# Nanobody substitutions against a winged helix-turn-helix protein

The target was a winged helix-turn-helix domain-containing protein from Gemmiger, possibly just one domain of it.

Target sequence: MTTTEYQLFITLLDHSGHICSRNFLLASAWHITVPIQTRTVDVHIAKLRKKLDLGPDDLKTVMGRGYALSG

Starting nanobody, numbered sequentially rather than by an antibody scheme: QVQLQESGGGLVQAGGSLRLSCAASGTNFDVRLEGWYRQAPGKERELVAGILRRGRTIYADSVKGRFTISRDNAKNTVYLQMNSLKPEDTAVYYCAVRQRPPYRPYEGEDYWGQGTQVTVSS

The predicted pose of the binder on its target:
């Protein structure tokens, strides 16, 4: 895992059971606090799922809201 | 406070095996991740394997199929079985626990062992 992938994972882990918005994840893992349209979070979620073998029940997409690691 | 003590490191030939142990003592509050990390000279520390809540195990791609993390609850000990070792696995291995601190539900505290050297010769 890259440093950014690890920080994304840790952010999701610390918020297990709660939905993390894309803007929140950008701020937490990329330190981007200005709202921007980007696929960076989505791409890295896909990388985490593959690298850590996380299924849909482990790392969930919540349509229109963001992502959640199950608690 | 959680205190972690690693053991089981050493020198081993390529293709060989080692089992690392991490004995925990003290109070675990709300454990989110119990894991093994490694750091080779000149590289950043990296997650090797972990146990999430409810026992879900995760592995770095470089060790999948070769390393197995497990937990003995009676001994409060986490193990890393390392098989088919390669020279690239040479590093200091650290066990770590990430837990939720009291009164801060969305933060994590990491507790680290002192590390154990694993050296894999060709």
């Amino acid at each position: 895992m890259t440093t950014t992938e690890y920080q994304l994972f840790i952010t999701l882990l610390d918020h297990s059971g709660h939905i993390c918005s894309r803007n929140f994840l950008l701020a937490s893992a990329w330190h981007i606090t200005v709202p921007i349209q980007t696929r960076t979070v989505d791409v890295h979620i896909a990388k985490l799922r593959k690298k850590l073998d996380l299924g849909p029940d482990d790392l969930k997409t919540v349509m229109g809201r963001g992502y959640a690691l199950s608690g | 406070q959680v205190q972690l003590q690693e053991s089981g490191g050493g020198l081993v030939q390529a293709g060989g095996s080692l089992r690392l142990s991490c004995a925990a003592s003290g109070t675990n509050f709300d454990v989110r991740l119990e894991g093994w990390y490694r750091q080779a000279p000149g590289k950043e520390r990296e997650l090797v394997a972990g146990i999430l809540r409810r026992g879900r195990t995760i592995y770095a791609d470089s060790v999948k199929g070769r390393f197995t993390i497990s937990r003995d609850n009676a001994k409060n000990t986490v193990y890393l079985q390392m098989n088919s070792l390669k020279p690239e696995d040479t590093a200091v291995y650290y066990c770590a626990v990430r837990q939720r601190p009291p009164y801060r539900p969305y933060e994590g505290e990491d507790y680290w062992g002192q590390g154990t050297q694993v050296t894999v010769s060709s």

All structures and outcomes here are computed predictions, plausible but untested by experiment.

## F29→S and D110→T

Neither F29 in the binder's CDR1 nor D110 in its CDR3 had a lasting contact with the target. With both substitutions adopted, the binder was predicted to bind more tightly, and this candidate became the current lead.

The new residues formed no lasting contacts either, although binder R32 gained a hydrogen bond to the backbone of target L13. Any benefit was probably indirect, perhaps through loop conformation.

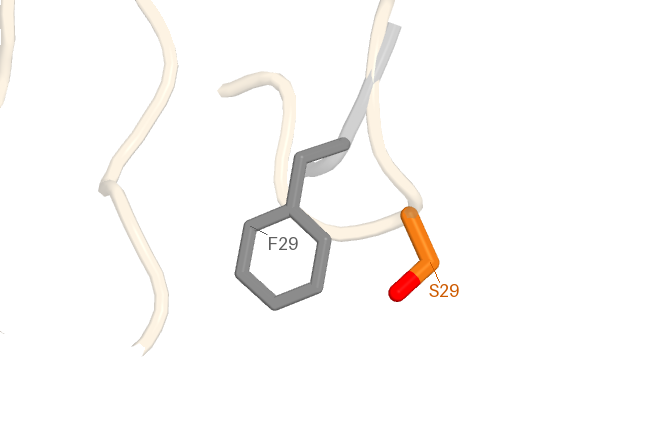
F29→S, with the old side chain gray and the new one orange; target residues, blue in other close-ups, are too distant to appear. Throughout, dashed lines are the polar contacts of just the one model drawn; only those that persist from model to model count as bonds in the text.

## R54→F and I58→M

In the binder's CDR2, R54 hydrogen-bonded to the backbone of target G71, and I58 rested against target F9 and L52. Placed in the current lead, these substitutions shifted predicted binding very unfavorably and were dropped.

F54 lay against G71 without the hydrogen bond, while M58 kept the isoleucine's contacts and added target L54. Binder R32 traded its bonds to target L13 and D14 for bonds to S16, and framework K64 lost its bond to target K51. The added nonpolar contact apparently could not offset the disturbed polar ones.

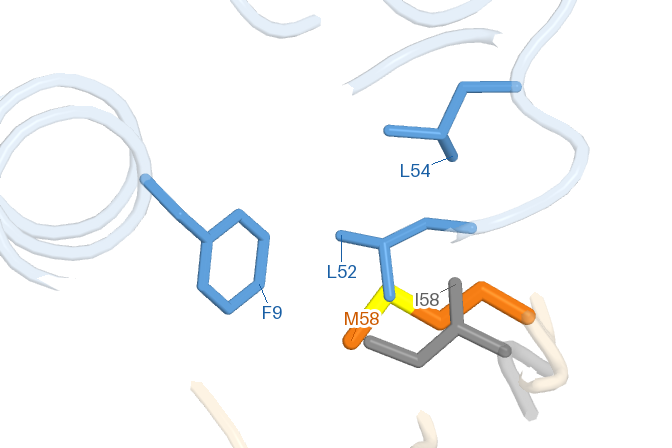
I58→M beside target F9, L52 and L54.

## L52→I and Y59→H

Binder L52, in CDR2, only grazed target F9 and L13, and binder Y59 only grazed target K51 and L52. For predicted binding, the pair was inconsequential, so the current lead stayed.

I52 settled against target L13, while H59 remained as peripheral as the tyrosine. Keeping the same size and nonpolar character at position 52 may explain the tolerance.

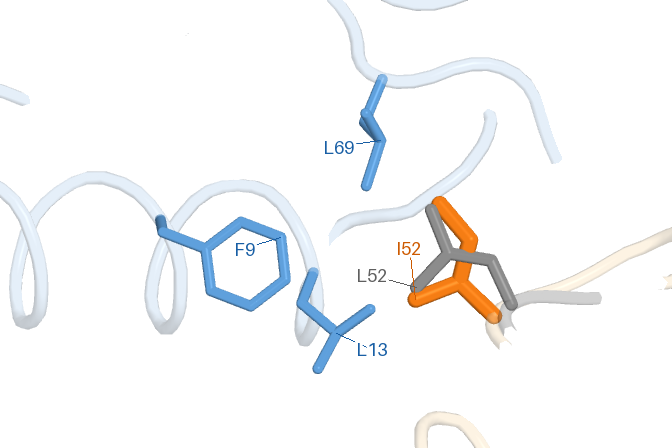
L52→I near target F9, L13 and L69.

## L52→F and Y106→Q

Binder L52 lightly brushed target F9 and L13, while Y106 in CDR3 lay against target H15 and H18. This candidate's modelled interaction lost strength against the current lead, and it was set aside.

F52 reached target F9, L13, L69 and G71, but Q106 kept only a faint contact with H15. Reduced coverage of the histidines may have outweighed the new contacts, or the phenyl ring may have crowded its site.

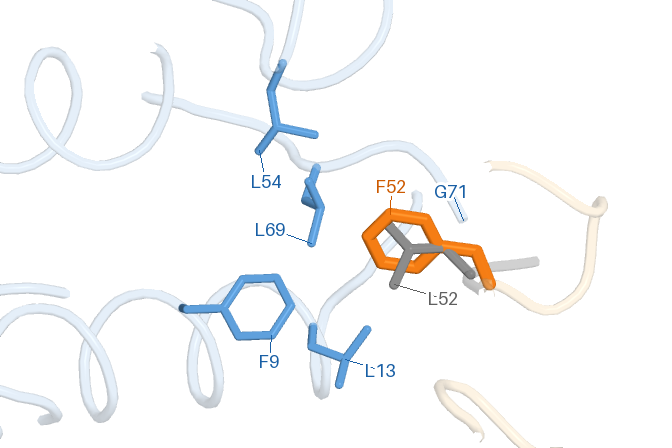
L52→F among target F9, L13, L54, L69 and G71.

## R98→Q and G108→A

In the binder's CDR3, R98 leaned on target I10 and formed a salt bridge with target D14, which also accepted a hydrogen bond from the backbone of G108. The substitutions were predicted to reduce affinity sharply and were not kept.

The candidate could not be placed reliably on the target, leaving its contacts unknown. Glutamine cannot form a salt bridge, and alanine restricts a backbone more than glycine, so either might have disrupted the hold on D14.

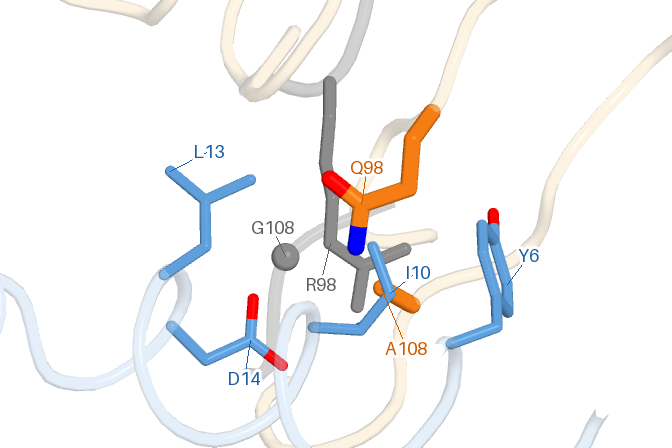
R98→Q and G108→A with target Y6, I10, L13 and D14.

## R32→T and R98→H

Binder R32, in CDR1, touched target L13 and hydrogen-bonded to the backbones of L13 and D14, while binder R98 paired with D14's charge. With these substitutions, the binder was predicted to bind far more loosely, and the current lead was retained.

T32 only skimmed target L13 and S16. H98 contacted I10 and L13 but replaced the salt bridge with a hydrogen bond. Binder R100 picked up bonds to target D14 and S16, while framework Y37 and K64 lost theirs to target Y6 and K51. The shorter, largely uncharged replacements probably suited this site poorly.

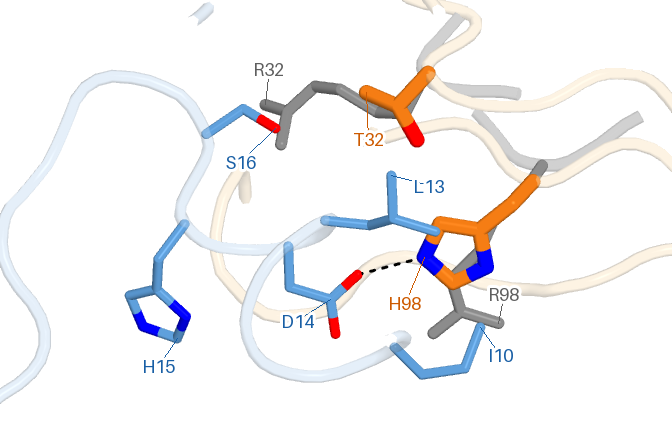
R98→H and R32→T near target I10, L13, D14, H15 and S16.

## R32→K and Y106→M

Binder R32 bonded to the backbone of target L13 and D14, and binder Y106 covered target H15 and H18. Introduced into the current lead, the pair left predicted binding about where it was and was not carried forward.

K32 lay along L13 and D14 and kept the bond to D14's backbone, while M106 still reached both histidines. Binder L33 also gained contact with target F9. Lysine seemed able to stand in for arginine, and methionine for the aromatic surface of tyrosine.

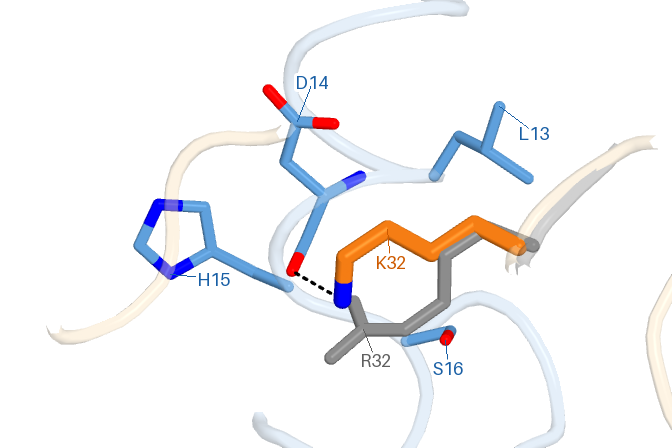
R32→K beside target L13, D14, H15 and S16.

## L52→F and R56→H

Binder L52 had only slight contact with target F9 and L13. Binder R56, also in CDR2, formed a salt bridge with target D58 and a hydrogen bond to the backbone of target D53. For predicted binding, these substitutions were very harmful, and both were discarded.

F52 met target F9, L13, L54 and L69, but H56 touched only L54. Losing the polar links to this acidic loop was a likely cost, though phenylalanine may have contributed.

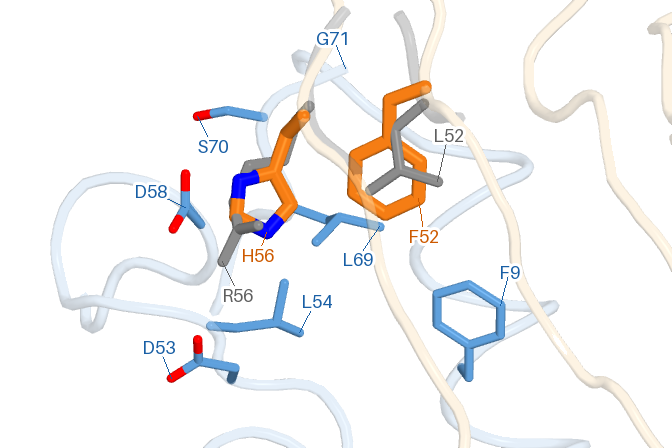
R56→H and L52→F with target F9, D53, L54, D58 and L69.

## I58→S and R98→K

Binder I58 sat against target F9 and L52, while binder R98 engaged target I10 and D14. The candidate's computed interaction was much weaker than the current lead's, so it went no further.

No dependable bound arrangement emerged. Serine offers little to a hydrophobic patch, and lysine keeps arginine's charge but not its hydrogen-bonding geometry. Either difference could have mattered.

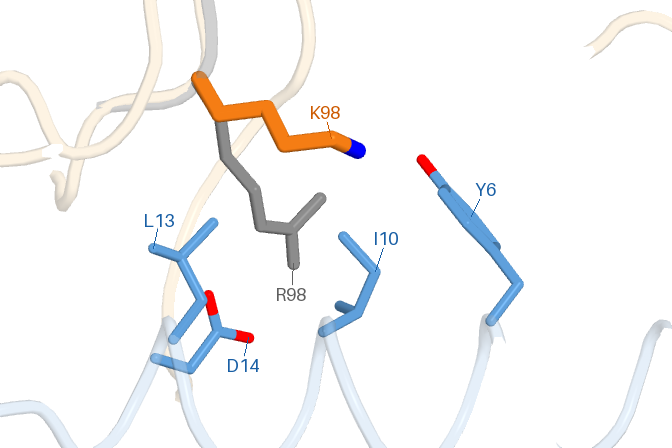
R98→K, overlaid on the earlier design's pose, near target Y6, I10, L13 and D14.

## L33→T and Y59→F

Binder L33, in CDR1, rested on target L13, whereas binder Y59 was at the fringe of target K51 and L52. The pair was predicted to lower affinity greatly and was rejected.

Again the complex was too uncertain for contacts to be read. Shortening L33 and making it polar seemed the likelier cause, since position 59 had tolerated histidine in another pairing.

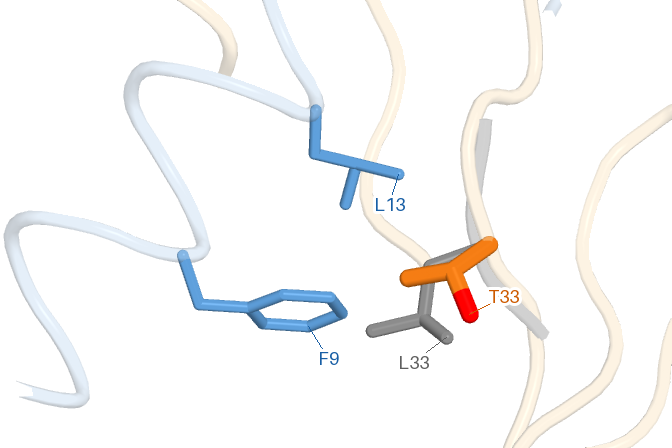
L33→T with target F9 and L13.

## R32→K and R56→K

Binder R32 held the backbone of target L13 and D14, and binder R56 linked target D53 and D58. With both lysines in place, the binder was predicted to bind more tightly, and this candidate became the current lead.

K32 contacted L13 and D14 and bonded to D14's backbone. K56 preserved the D53 hydrogen bond and D58 salt bridge while adding contact with target L54. Binder R54 lost its bond to target G71. Because R32→K had appeared in a neutral candidate, K56's added contact was a plausible source of the gain, though it was never tested alone.

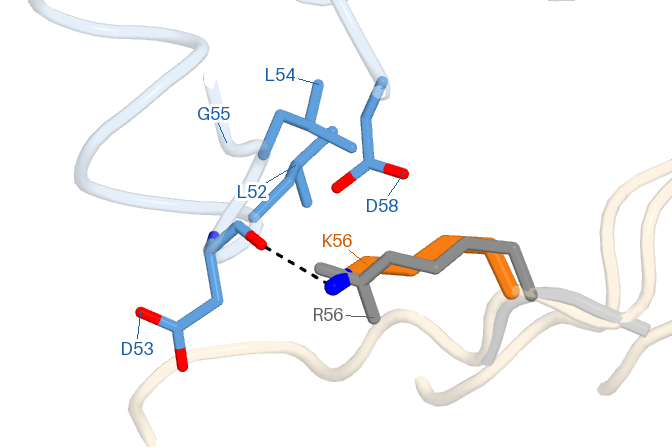
R56→K beside target L52, D53, L54, G55 and D58.

## I58→N and E107→R

Binder I58 covered target F9 and L52, while E107 in CDR3 just brushed target D14. In the current lead, these substitutions moved predicted binding steeply downward, and neither was kept.

N58 retained target L52 but lost F9. R107 stayed marginal to D14 and formed no salt bridge despite its complementary charge. A polar amide on the hydrophobic patch was the more evident liability.

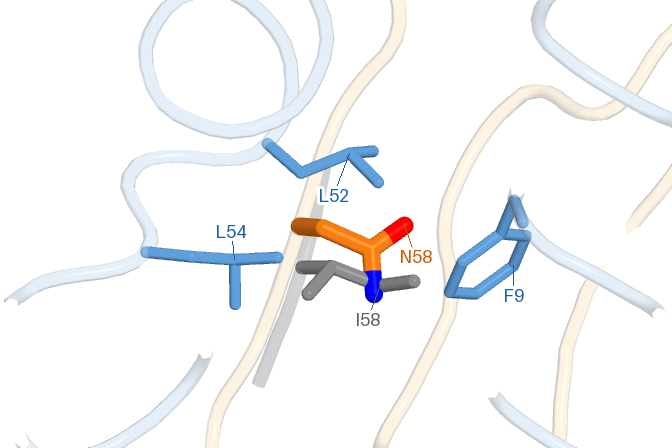
I58→N near target F9, L52 and L54.

## K32→R and R54→G

Binder K32 lay along target L13 and D14, and binder R54 now hydrogen-bonded to target S70 and touched G71. For predicted binding, the pair was harmful, leaving the current lead in place.

R32 bonded to target L13 and S16 instead of D14, and G54 made no persistent contact. Losing the grip on the target's C-terminal end probably hurt, although the return to arginine may have shared responsibility.

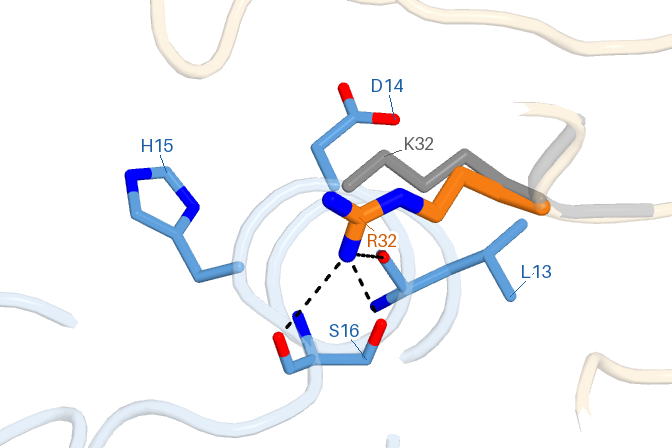
K32→R beside target L13, D14, H15 and S16.

## L33→W and K56→Y

Binder L33 touched target L13, and binder K56 engaged target D53, L54 and D58. The modelled interaction lost much of its strength against the current lead, and the candidate was abandoned.

Its position on the target could not be established. Tryptophan may have been too bulky beside L13, and tyrosine lacked the charge to pair with D58.

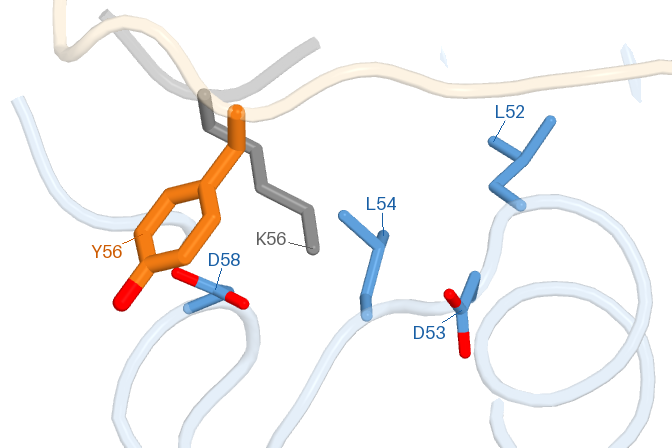
K56→Y with target L52, D53, L54 and D58.

## L33→H and Y106→V

Binder L33 met target L13, while binder Y106 spanned target H15 and H18. These substitutions were predicted to cut affinity heavily and were not adopted.

H33 still touched L13, but set a polar ring against a nonpolar side chain. V106 reached only H15. Like glutamine, and unlike methionine, it gave up H18, suggesting that covering both histidines mattered.

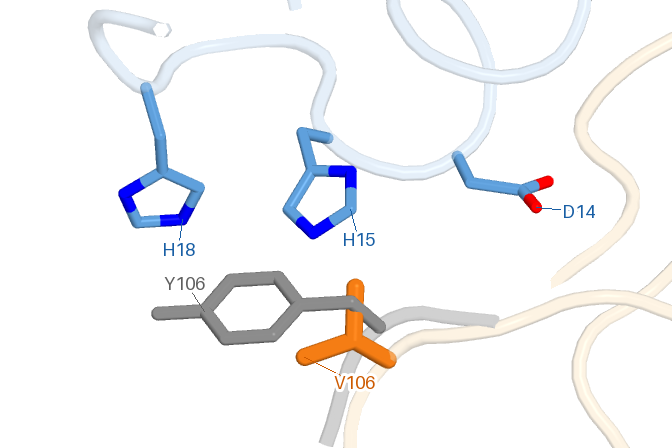
Y106→V near target D14, H15 and H18.

## L33→I and L52→V

In the current lead, binder L33 contacted target L13, and binder L52 contacted target F9. Carrying these substitutions, the binder was predicted to bind far more loosely, so both leucines stayed.

I33 touched F9 and L13, while V52 shifted to L13. Elsewhere, binder R54 lost its bond to target S70, and binder K56 and I58 lost contact with target L54 and L52, respectively. Branching close to the backbone, together with valine's smaller size, may have changed how CDR2 was seated.

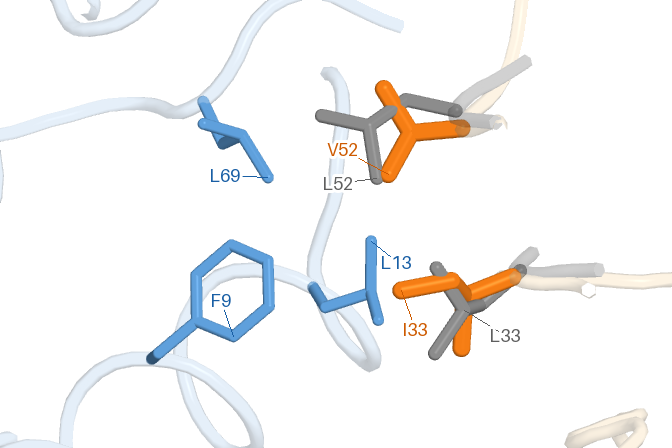
L52→V and L33→I with target F9, L13 and L69.

## L33→V and I58→L

Binder L33 lay against target L13, and binder I58 against target F9 and L52. Placed in the current lead, the pair shifted predicted binding very unfavorably and was dropped.

V33 and L58 touched the same target residues as their predecessors, so the contacts did not explain the loss. Exact side-chain shape may have mattered.

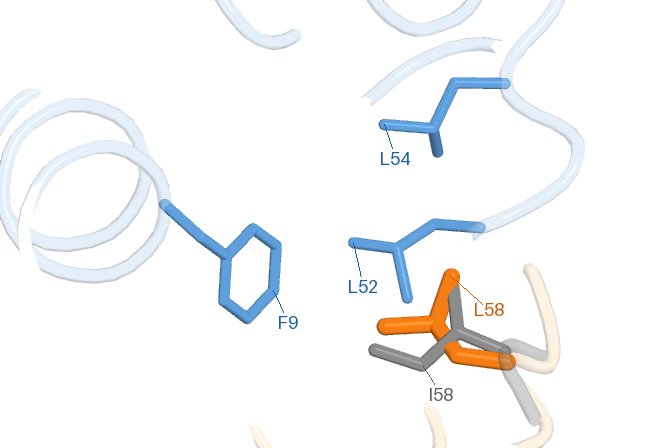
I58→L beside target F9, L52 and L54.

## What this target wants from a binder

The best design carried F29→S, D110→T, R32→K and R56→K. It had a confidently modelled interface and was predicted to bind far better than the starting nanobody.

Final sequence: QVQLQESGGGLVQAGGSLRLSCAASGTNSDVKLEGWYRQAPGKERELVAGILRRGKTIYADSVKGRFTISRDNAKNTVYLQMNSLKPEDTAVYYCAVRQRPPYRPYEGETYWGQGTQVTVSS

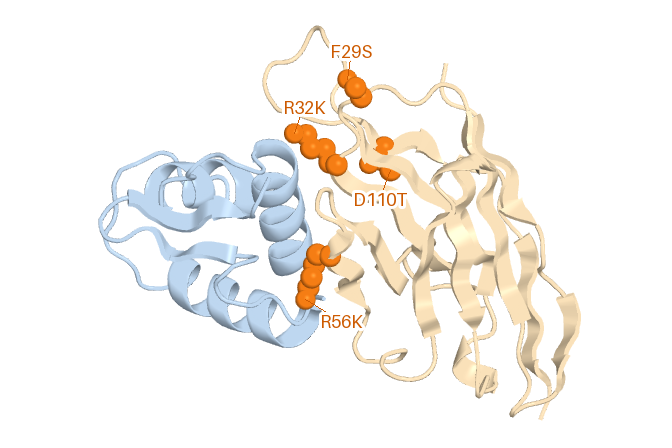
The final complex, with the target pale blue, the binder pale orange and the substituted side chains as orange spheres.

Because substitutions came in pairs, the preferences at individual positions remained inferences.

The predictions favored precisely shaped aliphatic side chains over target F9, L13 and L52, supplied by binder L33, L52 and I58. Every candidate that altered binder position 33 or 58 fared much worse, even with conservative replacements. Position 52 appeared to tolerate isoleucine.

Around that patch, they favored long, positively charged binder residues: R98 for target D14, K32 for the neighboring backbone, K56 for target D53 and D58, and R54 for target S70 and G71. Binder G108 added a backbone bond to D14, and position 106 suited tyrosine or methionine, which covered both H15 and H18. Framework Y37, L47 and K64 contacted target Y6, M1 and K51, respectively, but were never varied.

The predictions argued against removing those positive charges, placing polar or bulky residues on the hydrophobic patch, and assuming that more contacts mean tighter binding.